# Substitutions in a helical minibinder against a beta-lactamase hydrolase-like protein domain

A loop asparagine, flanked by two helices of the starting binder, marks the site on the target, the phosphatase-like domain of a beta-lactamase hydrolase-like protein from Pseudomonadota. All structures here are modeled, and every effect on binding is a prediction drawn from them rather than a measurement.

Target sequence: MAILKLDEHLYISPQLTKADAEQIAQLGIKTVICNRPDREEESQPDFAQIKQWLEQAGVTGFHHQPVTARDIQKHDVETFRQLIGQAEYPVLAYCRTGTRCSLLWGFRRAAEGMPVDEIIRRAQAAGVNLENFRERLDNARV

Starting 72-residue binder: SSSSSSSRRRLRRQMERNAQQLAQIAKEHGMSEEQAAAQFEEYADEALAGEDPKEAQAMKDGGMERLKRLLR

The two are predicted to dock like this:
Amino acid sequence: MAILKLDEHLYISPQLTKADAEQIAQLGIKTVICNRPDREEESQPDFAQIKQWLEQAGVTGFHHQPVTARDIQKHDVETFRQLIGQAEYPVLAYCRTGTRCSLLWGFRRAAEGMPVDEIIRRAQAAGVNLENFRERLDNARV
Amino acid sequence: SSSSSSSRRRLRRQMERNAQQLAQIAKEHGMSEEQAAAQFEEYADEALAGEDPKEAQAMKDGGMERLKRLLR
């Protein structure tokens, strides 16, 4: 089970494929955000292909915000917050493993005051290990 | 790249710890070995980006082997 709930109105997933369209329709996902650059792997479906498949599943909002975990800056976190804030819900964010979208979410929630232990627990419940990013999450609270 | 043996030991311990944590998460969620390996690889590539490529690959391979053993 690759598509898991991270927060109210927000799901995360590893790289989406055509096979995910049925579950996305069943969950009623209206907006998809991709946090993965195109062409990271030769076999990777690019964002345009994902959009074509998921339009047929009822998704109407699509945003490409590529990042790498190492290079996430404050402005990337703010952009992610704005995309979610203007989105039709529910939102599904994906990257290669779910880690990058979970970090964007986690930095935002840390800045809002969510305890880092809770951020890590919620990410773990969604299948993503953020424990090794604890120091960066702590730094986002200031 | 770092030539310090204490720095390399710390990085190897970080790889081991990440593998152990990922193995637990994978068992909780029924993640495949391939899914867990991809998440480990993404962490390792970030954590080792400043290291000598041969040393980084050796540390990554060691952590990956640990992860796969824990999932068996």
């Amino acid at each position: 089970m690759a598509i898991l709930k991270l927060d109210e109105h927000l799901y995360i997933s590893p790289q989406l494929t055509k096979a995910d369209a049925e579950q996305i329709a069943q969950l009623g996902i209206k907006t998809v955000i991709c946090n993965r650059p195109d062409r990271e792997e030769e076999s990777q479906p690019d964002f345009a292909q994902i959009k074509q498949w998921l339009e047929q599943a009822g998704v109407t909002g699509f945003h490409h915000q590529p990042v790498t975990a190492r290079d996430i800056q404050k402005h990337d976190v703010e952009t992610f917050r704005q995309l979610i804030g203007q989105a039709e819900y529910p939102v599904l964010a994906y990257c290669r493993t779910g880690t990058r979208c979970s970090l964007l979410w986690g930095f935002r929630r840390a800045a809002e005051g969510m305890p880092v232990d809770e951020i890590i627990r919620r990410a773990q419940a969604a299948g993503v290990n953020l424990e090794n990013f604890r120091e960066r999450l702590d730094n986002a609270r200031v | 790249s770092s030539s310090s043996s204490s720095s390399r030991r710390r990085l190897r311990r970080q790889m081991e710890r990440n593998a152990q944590q990922l193995a637990q998460i994978a068992k909780e969620h029924g993640m495949s070995e391939e899914q867990a390996a991809a998440q480990f690889e993404e962490y390792a590539d970030e954590a080792l980006a400043g290291e000598d490529p041969k040393e980084a690959q050796a540390m990554k391979d060691g952590g990956m082997e640990r992860l796969k053993r824990l999932l068996r």

That asparagine is target Asn129, in a loop running from Gly127 to Phe133. Binder helix 1 lies along this loop, while helix 2 also reaches target Arg70, Arg96, Thr97, Arg100 and Arg136. All substitutions are in the binder.

## Trial 1: H29M and E46R

Binder His29 contacts target Gln124, Ala125 and Gly127; Glu46 touches target Ala69, Arg70 and Phe133 and forms a salt bridge with Arg136. Replacing both appears to impair binding, so the starting design is kept. The binder shifts pose, with Arg46 now against target Leu27, though Met29 retains Gln124 and Gly127. Charge reversal beside target arginines is a plausible cause, but the substitutions are not separated.

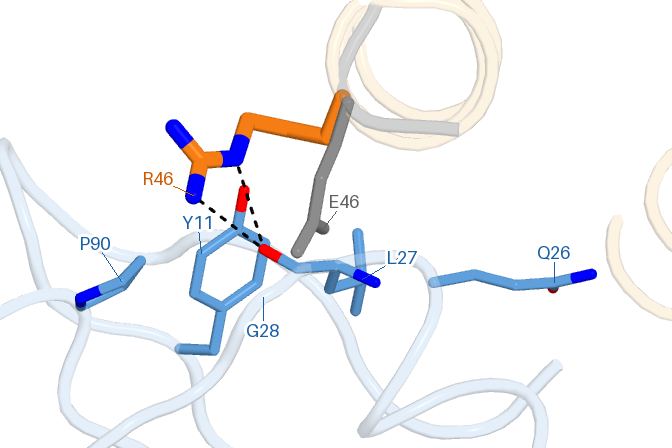
E46R near target Gln26, Leu27 and Gly28, with the old binder laid onto the new pose (old side chain gray, new orange, target residues blue). In every panel, a dashed line is a polar contact in that particular model; the discussion ignores those that don't recur across predictions.

## Trial 2: E42G

Binder Glu42 hydrogen-bonds to target Thr97 and pairs with Arg100. Given E42G, the variant is expected to bind far less well than the best design so far and is dropped. No reliable pose emerges. Glycine removes the carboxylate serving both partners and may also loosen helix 2.

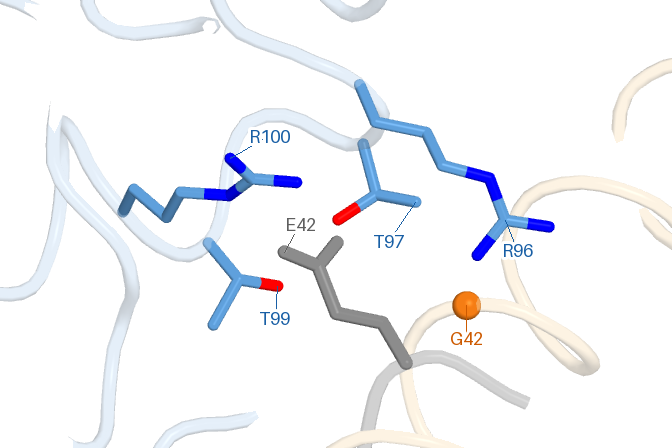
E42G with target Arg96, Thr97, Thr99 and Arg100.

## Trial 3: Y43N

Binder Tyr43 rests against target Asn132 and Phe133. What is modeled here is Y43N, and it appears to enhance binding, so it is carried forward. Asn43 hydrogen-bonds to the target Asn129 backbone and, through its own backbone, to Asn132, which also gains a bond from binder Gln14. A small amide probably fits this polar loop better than a bulky ring.

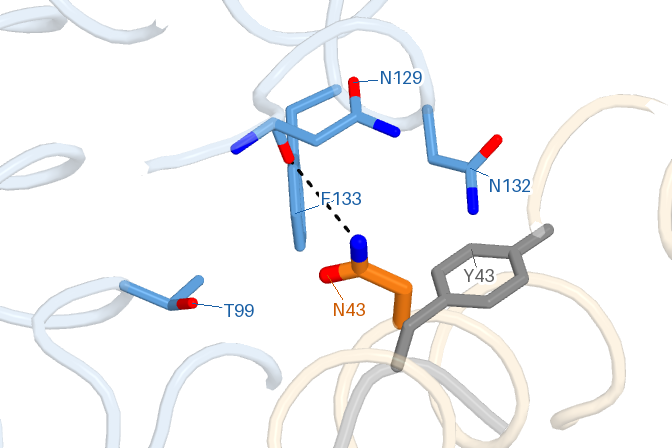
Y43N with target Thr99, Asn129, Asn132 and Phe133.

## Trial 4: N43D and A49M

Binder Asn43 bonds to target Asn129 and Asn132, while Ala49 grazes target Arg70. Substituting both appears to impair binding severely, and neither change is kept. The variant has no dependable placement. Aspartate lacks the amide's hydrogen-bond donor and methionine adds bulk, so either could be responsible.

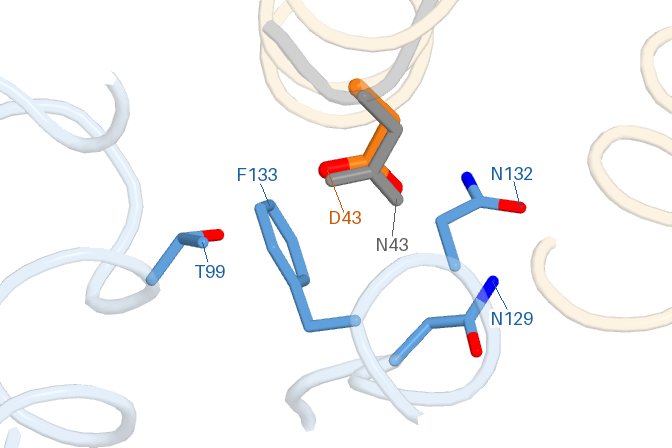
N43D with target Thr99, Asn129, Asn132 and Phe133.

## Trial 5: N18Y and N43Y

Binder Asn18 lightly touches target Asn129 and Asn132, both bonded by binder Asn43. With tyrosine at both positions, the variant is expected to fall far short of the best design so far and is discarded. Its pose is uncertain; two large rings may crowd the same loop.

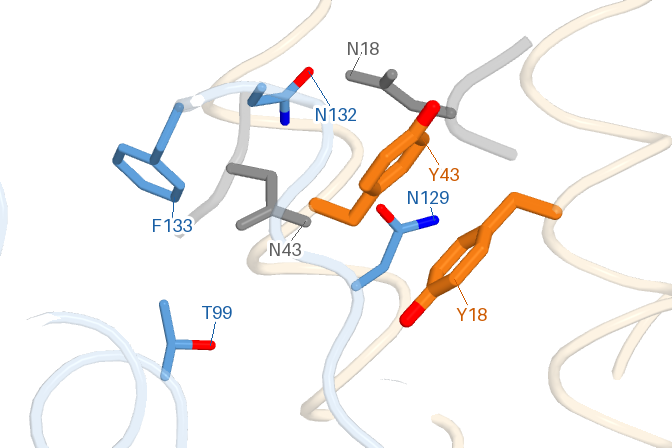
N18Y and N43Y with target Thr99, Asn129, Asn132 and Phe133.

## Trial 6: S7E and E41D

Binder Ser7 has no lasting target contact, and Glu41 forms a salt bridge with target Arg96. Modeled together, S7E and E41D appear to enhance binding, and both are adopted. Glu7 stays off the interface and Asp41 keeps the bridge. Binder Gln39, Glu42 and Ala49 gain packing against target Val128, Arg100 and Arg70, respectively. The shorter acid may draw helix 2 closer, although its contribution is not isolated.

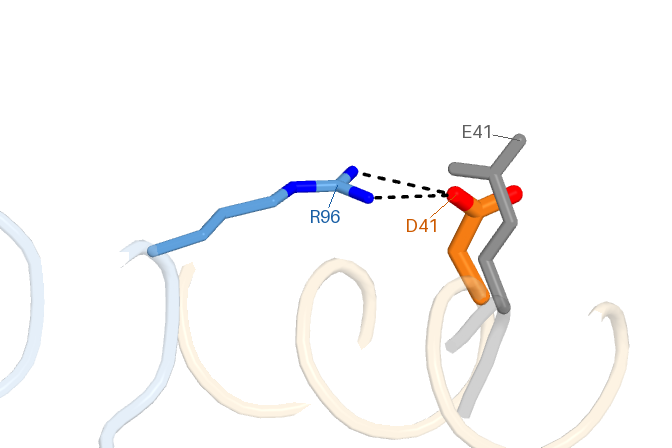
E41D with target Arg96.

## Trial 7: D41E and N43Y

Binder Asp41 pairs with target Arg96, and Asn43 bonds to the target Asn129 backbone. Restoring both original residues appears to impair binding greatly, so Asp41 and Asn43 stay. Glu41 retains the bridge, but Tyr43 merely leans on target Asn132, which loses its bond to binder Gln14. This is consistent with the loop preferring a small polar partner, though position 41 may contribute.

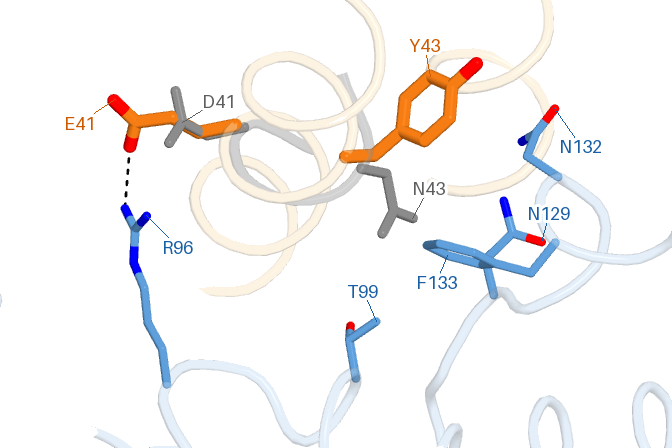
D41E and N43Y with target Arg96, Thr99, Asn129, Asn132 and Phe133.

## Trial 8: Q39L

Binder Gln39 lies against target Thr97 and Val128 and hydrogen-bonds to the backbone of Gly127 and Asn129. Given Q39L, predicted binding falls below that of the best design so far, and glutamine is kept. Leu39 touches only Thr97. Binder Met31 gains contact with target Gly127, but Asn43 loses its Asn129 bond and Glu42 its packing on Arg100. The likely cost is that leucine cannot satisfy the loop's backbone polar groups.

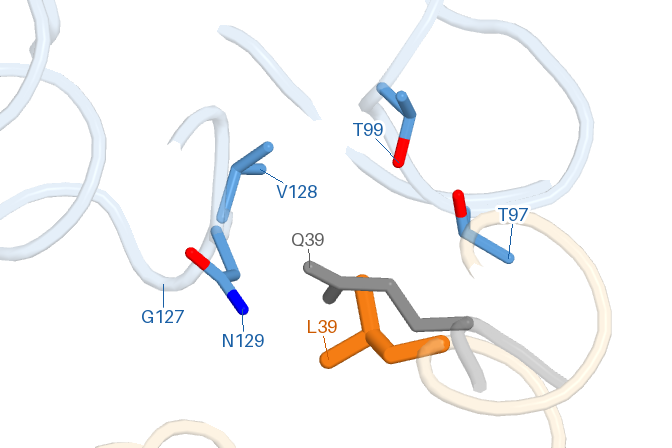
Q39L with target Thr97, Thr99, Gly127, Val128 and Asn129.

## Trial 9: Q39E

Here binder Gln39, which bridges the backbone of target Gly127 and Asn129, becomes glutamate. The substitution appears to impair binding sharply and is rejected. Glu39 holds Thr97 and the Asn129 bond but loses Gly127 and Val128. Glutamine can both donate and accept hydrogen bonds, whereas glutamate only accepts; placing its charge near backbone carbonyls may explain why it fares worse than leucine.

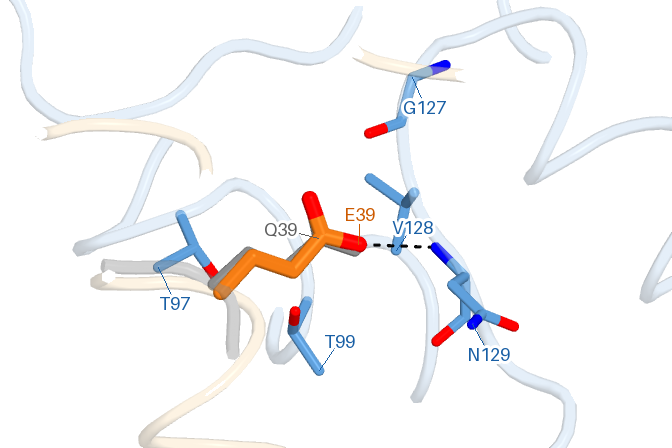
Q39E with target Thr97, Thr99, Gly127, Val128 and Asn129.

## Trial 10: A38L and E42R

Binder Ala38 brushes target Arg96 and Thr97, and Glu42 engages Thr97 and Arg100. The pair of substitutions appears to impair binding severely and is not retained. No credible pose is found. Arg42 would face a like charge at target Arg100, though the larger Leu38 may also interfere.

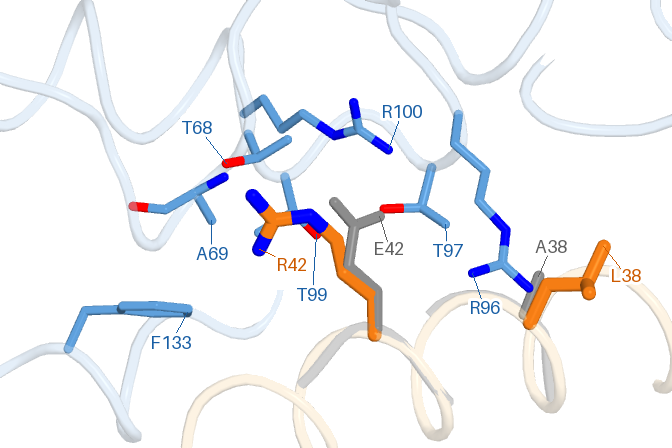
A38L and E42R, laid onto the earlier design's pose, with target Arg96, Thr97 and Arg100.

## Trial 11: E16A

Binder Glu16 makes no persistent target contact. Given E16A, the variant is expected to bind about as well as the best design so far, which stands. Ala16 is likewise out of contact, presumably explaining the tolerance.

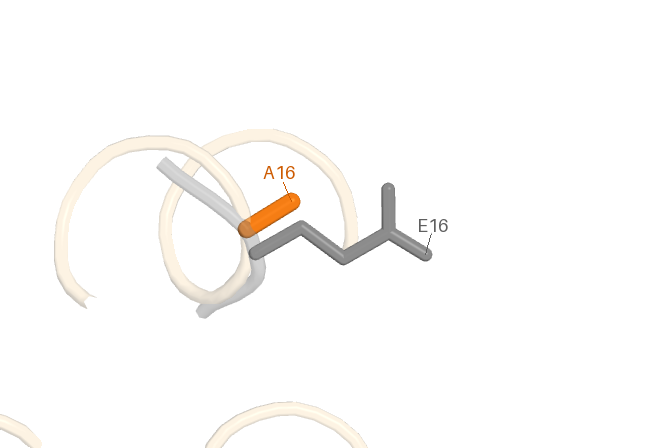
E16A, with no target residue close enough to be drawn.

## Trial 12: I25H

Binder Ile25 sits against target Gln124, Gly127 and Asn129. What is modeled here is I25H, and it appears to impair binding greatly, so isoleucine remains. His25 loses Gly127. Binder Gln14 and Gln21 lose their bonds to target Asn132 and Asn129, and His29 its contact with target Leu4. A flat, polar ring probably fits this spot poorly and unsettles helix 1.

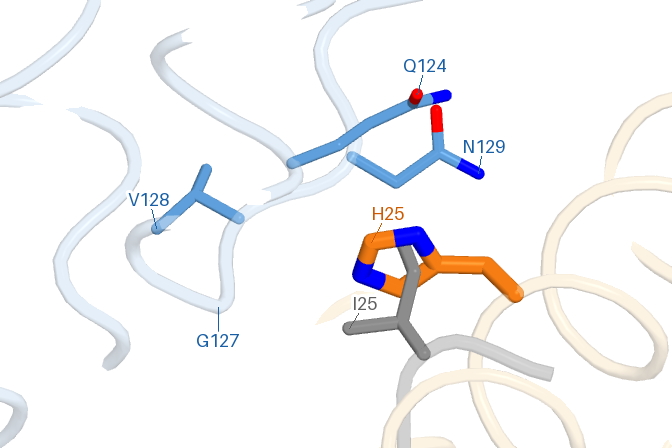
I25H with target Gln124, Gly127, Val128 and Asn129.

## Trial 13: D41P and E46D

Binder Asp41 pairs with target Arg96; Glu46 pairs with target Arg136 and touches Arg70 and Phe133. Changing both appears to impair binding substantially, and the variant is dropped. Pro41 forfeits its salt bridge and may distort the helix, while Asp46 keeps Arg136 and Phe133 but no longer reaches Arg70. Binder Gln21 and Ala49 also lose contacts, which gains at Gln14, Asn18 and Ala38 evidently do not offset. Either substitution could account for the decline.

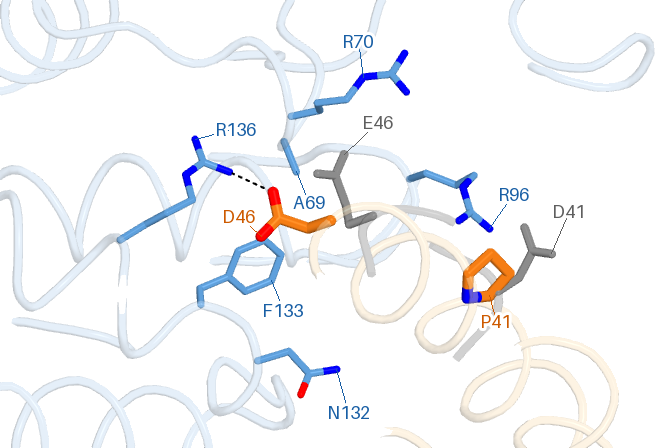
D41P and E46D with target Arg70, Arg96, Phe133 and Arg136.

## Trial 14: Q14R

Binder Gln14 hydrogen-bonds to target Asn132. With Q14R, predicted binding roughly equals that of the best design so far, and the change is not adopted. Arg14 bonds to Asn132 at its backbone as well, but binder Asn18 and Asn43 lose their bonds to the loop. The gain and losses may cancel.

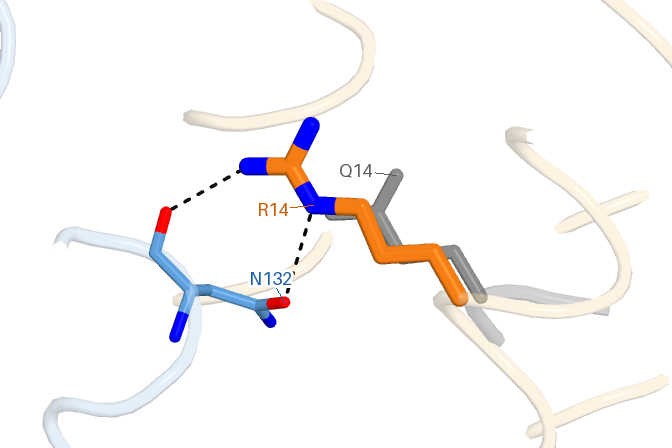
Q14R with target Asn132.

## Trial 15: Q35P and A38L

Binder Gln35 has no stable target contact, and Ala38 just reaches target Arg96 and Thr97. Modeled together, these substitutions appear to impair binding severely, and both are discarded. The variant lacks a trustworthy pose. Proline may disturb helix 2 and leucine may crowd the target, but neither is tested alone.

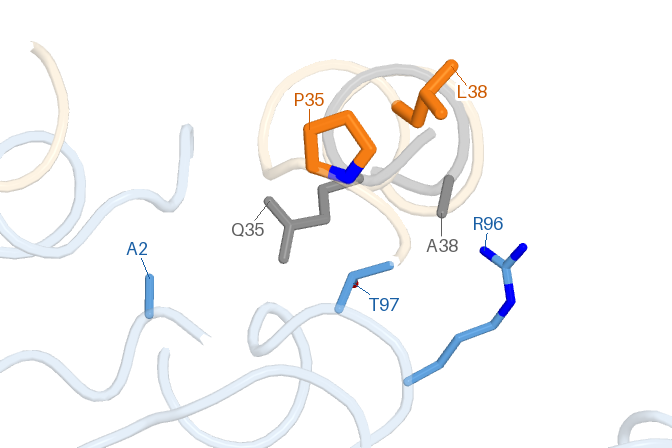
Q35P and A38L with target Ala2, Arg96 and Thr97.

## Trial 16: L22M

Binder Leu22 rests on target Asn129. L22M appears to have little effect on binding, and leucine is kept. Met22 only grazes Asn129, and binder Glu42 loses packing against target Arg100, suggesting that these contacts tolerate some loosening.

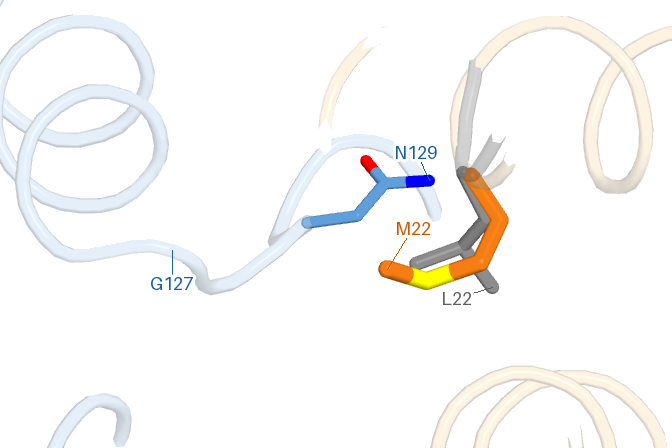
L22M with target Gly127 and Asn129.

## Trial 17: N18T and A47V

Binder Asn18 hydrogen-bonds to target Asn132, which binder Ala47 scarcely touches. Given both substitutions, the variant is expected to surpass the best design so far and replaces it. Thr18 keeps the bond, Val47 packs against Asn132, and binder Asn43 switches its bond from Asn129 to Asn132. Binder Glu46 releases target Arg70. A closer fit around Asn132 may explain the gain, which cannot be assigned to either substitution alone.

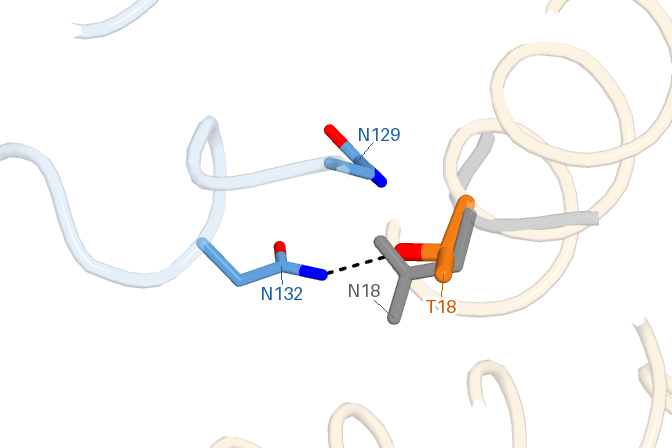
N18T with target Asn129 and Asn132.

## Trial 18: Q21M and E46K

Binder Gln21 bonds to target Asn129 and touches Glu131; Glu46 contacts target Phe133 and pairs with Arg136. The modeled pair appears to impair binding greatly and is rejected. No convincing pose results. Methionine gives up a hydrogen bond and lysine brings positive charge toward Arg136, and either could contribute.

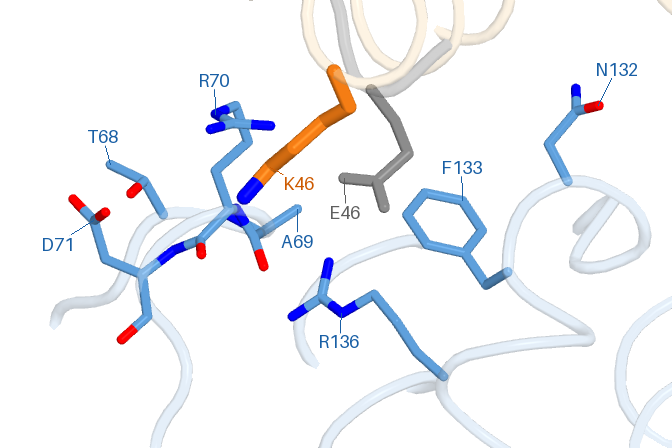
E46K, laid onto the earlier design's pose, with target Arg70, Phe133 and Arg136.

## Trial 19: E28K and E55D

Binder Glu28 skims target Gln124, and Glu55, in helix 3, has no steady contact. Substituting both appears to leave binding essentially unchanged, and neither change is kept. Neither new residue holds a target contact, so both positions seem peripheral.

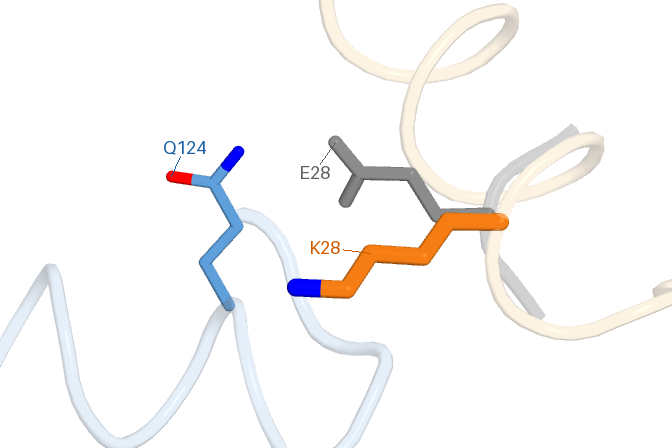
E28K with target Gln124.

## The final design

The best design overall comes from trial 17 and carries S7E, N18T, E41D, Y43N and A47V. It is predicted to bind far better than the starting design, with a confidently modeled interface.

Final sequence: SSSSSSERRRLRRQMERTAQQLAQIAKEHGMSEEQAAAQFDENADEVLAGEDPKEAQAMKDGGMERLKRLLR

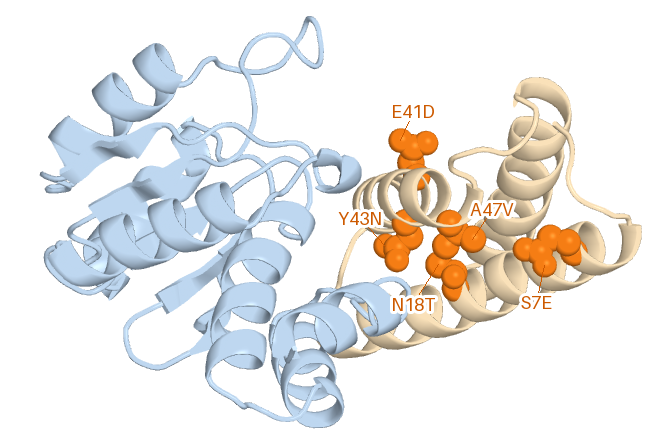
The final complex, with the target pale blue, the binder pale orange and side chains that differ from the start as orange spheres.

## What the target wants from a binder

The predictions favor a close, largely uncharged fit to the target loop from Gly127 to Phe133. The clearest preferences are binder Gln39, whose amide bonds to the loop backbone, the aliphatic Ile25 over target Gly127, and the small polar Asn43 rather than tyrosine. Binder Gln14, Thr18 and Val47 help enclose target Asn132, and Gln21 bonds to Asn129, though the evidence for these residues individually is weaker.

The predictions also favor acids along helix 2: binder Asp41, Glu42 and Glu46 face target Arg96, Arg100 and Arg136, respectively, with Glu42 the only one tested alone. Glycine at 42, leucine or glutamate at 39 and histidine at 25 are best avoided. Positive charge at 42 or 46, proline in helix 2 and bulk at 18, 38 or 49 are also suspect, although each appears only in paired substitutions. Binder positions 14, 16, 22, 28 and 55 tolerate the changes tried without a predicted gain.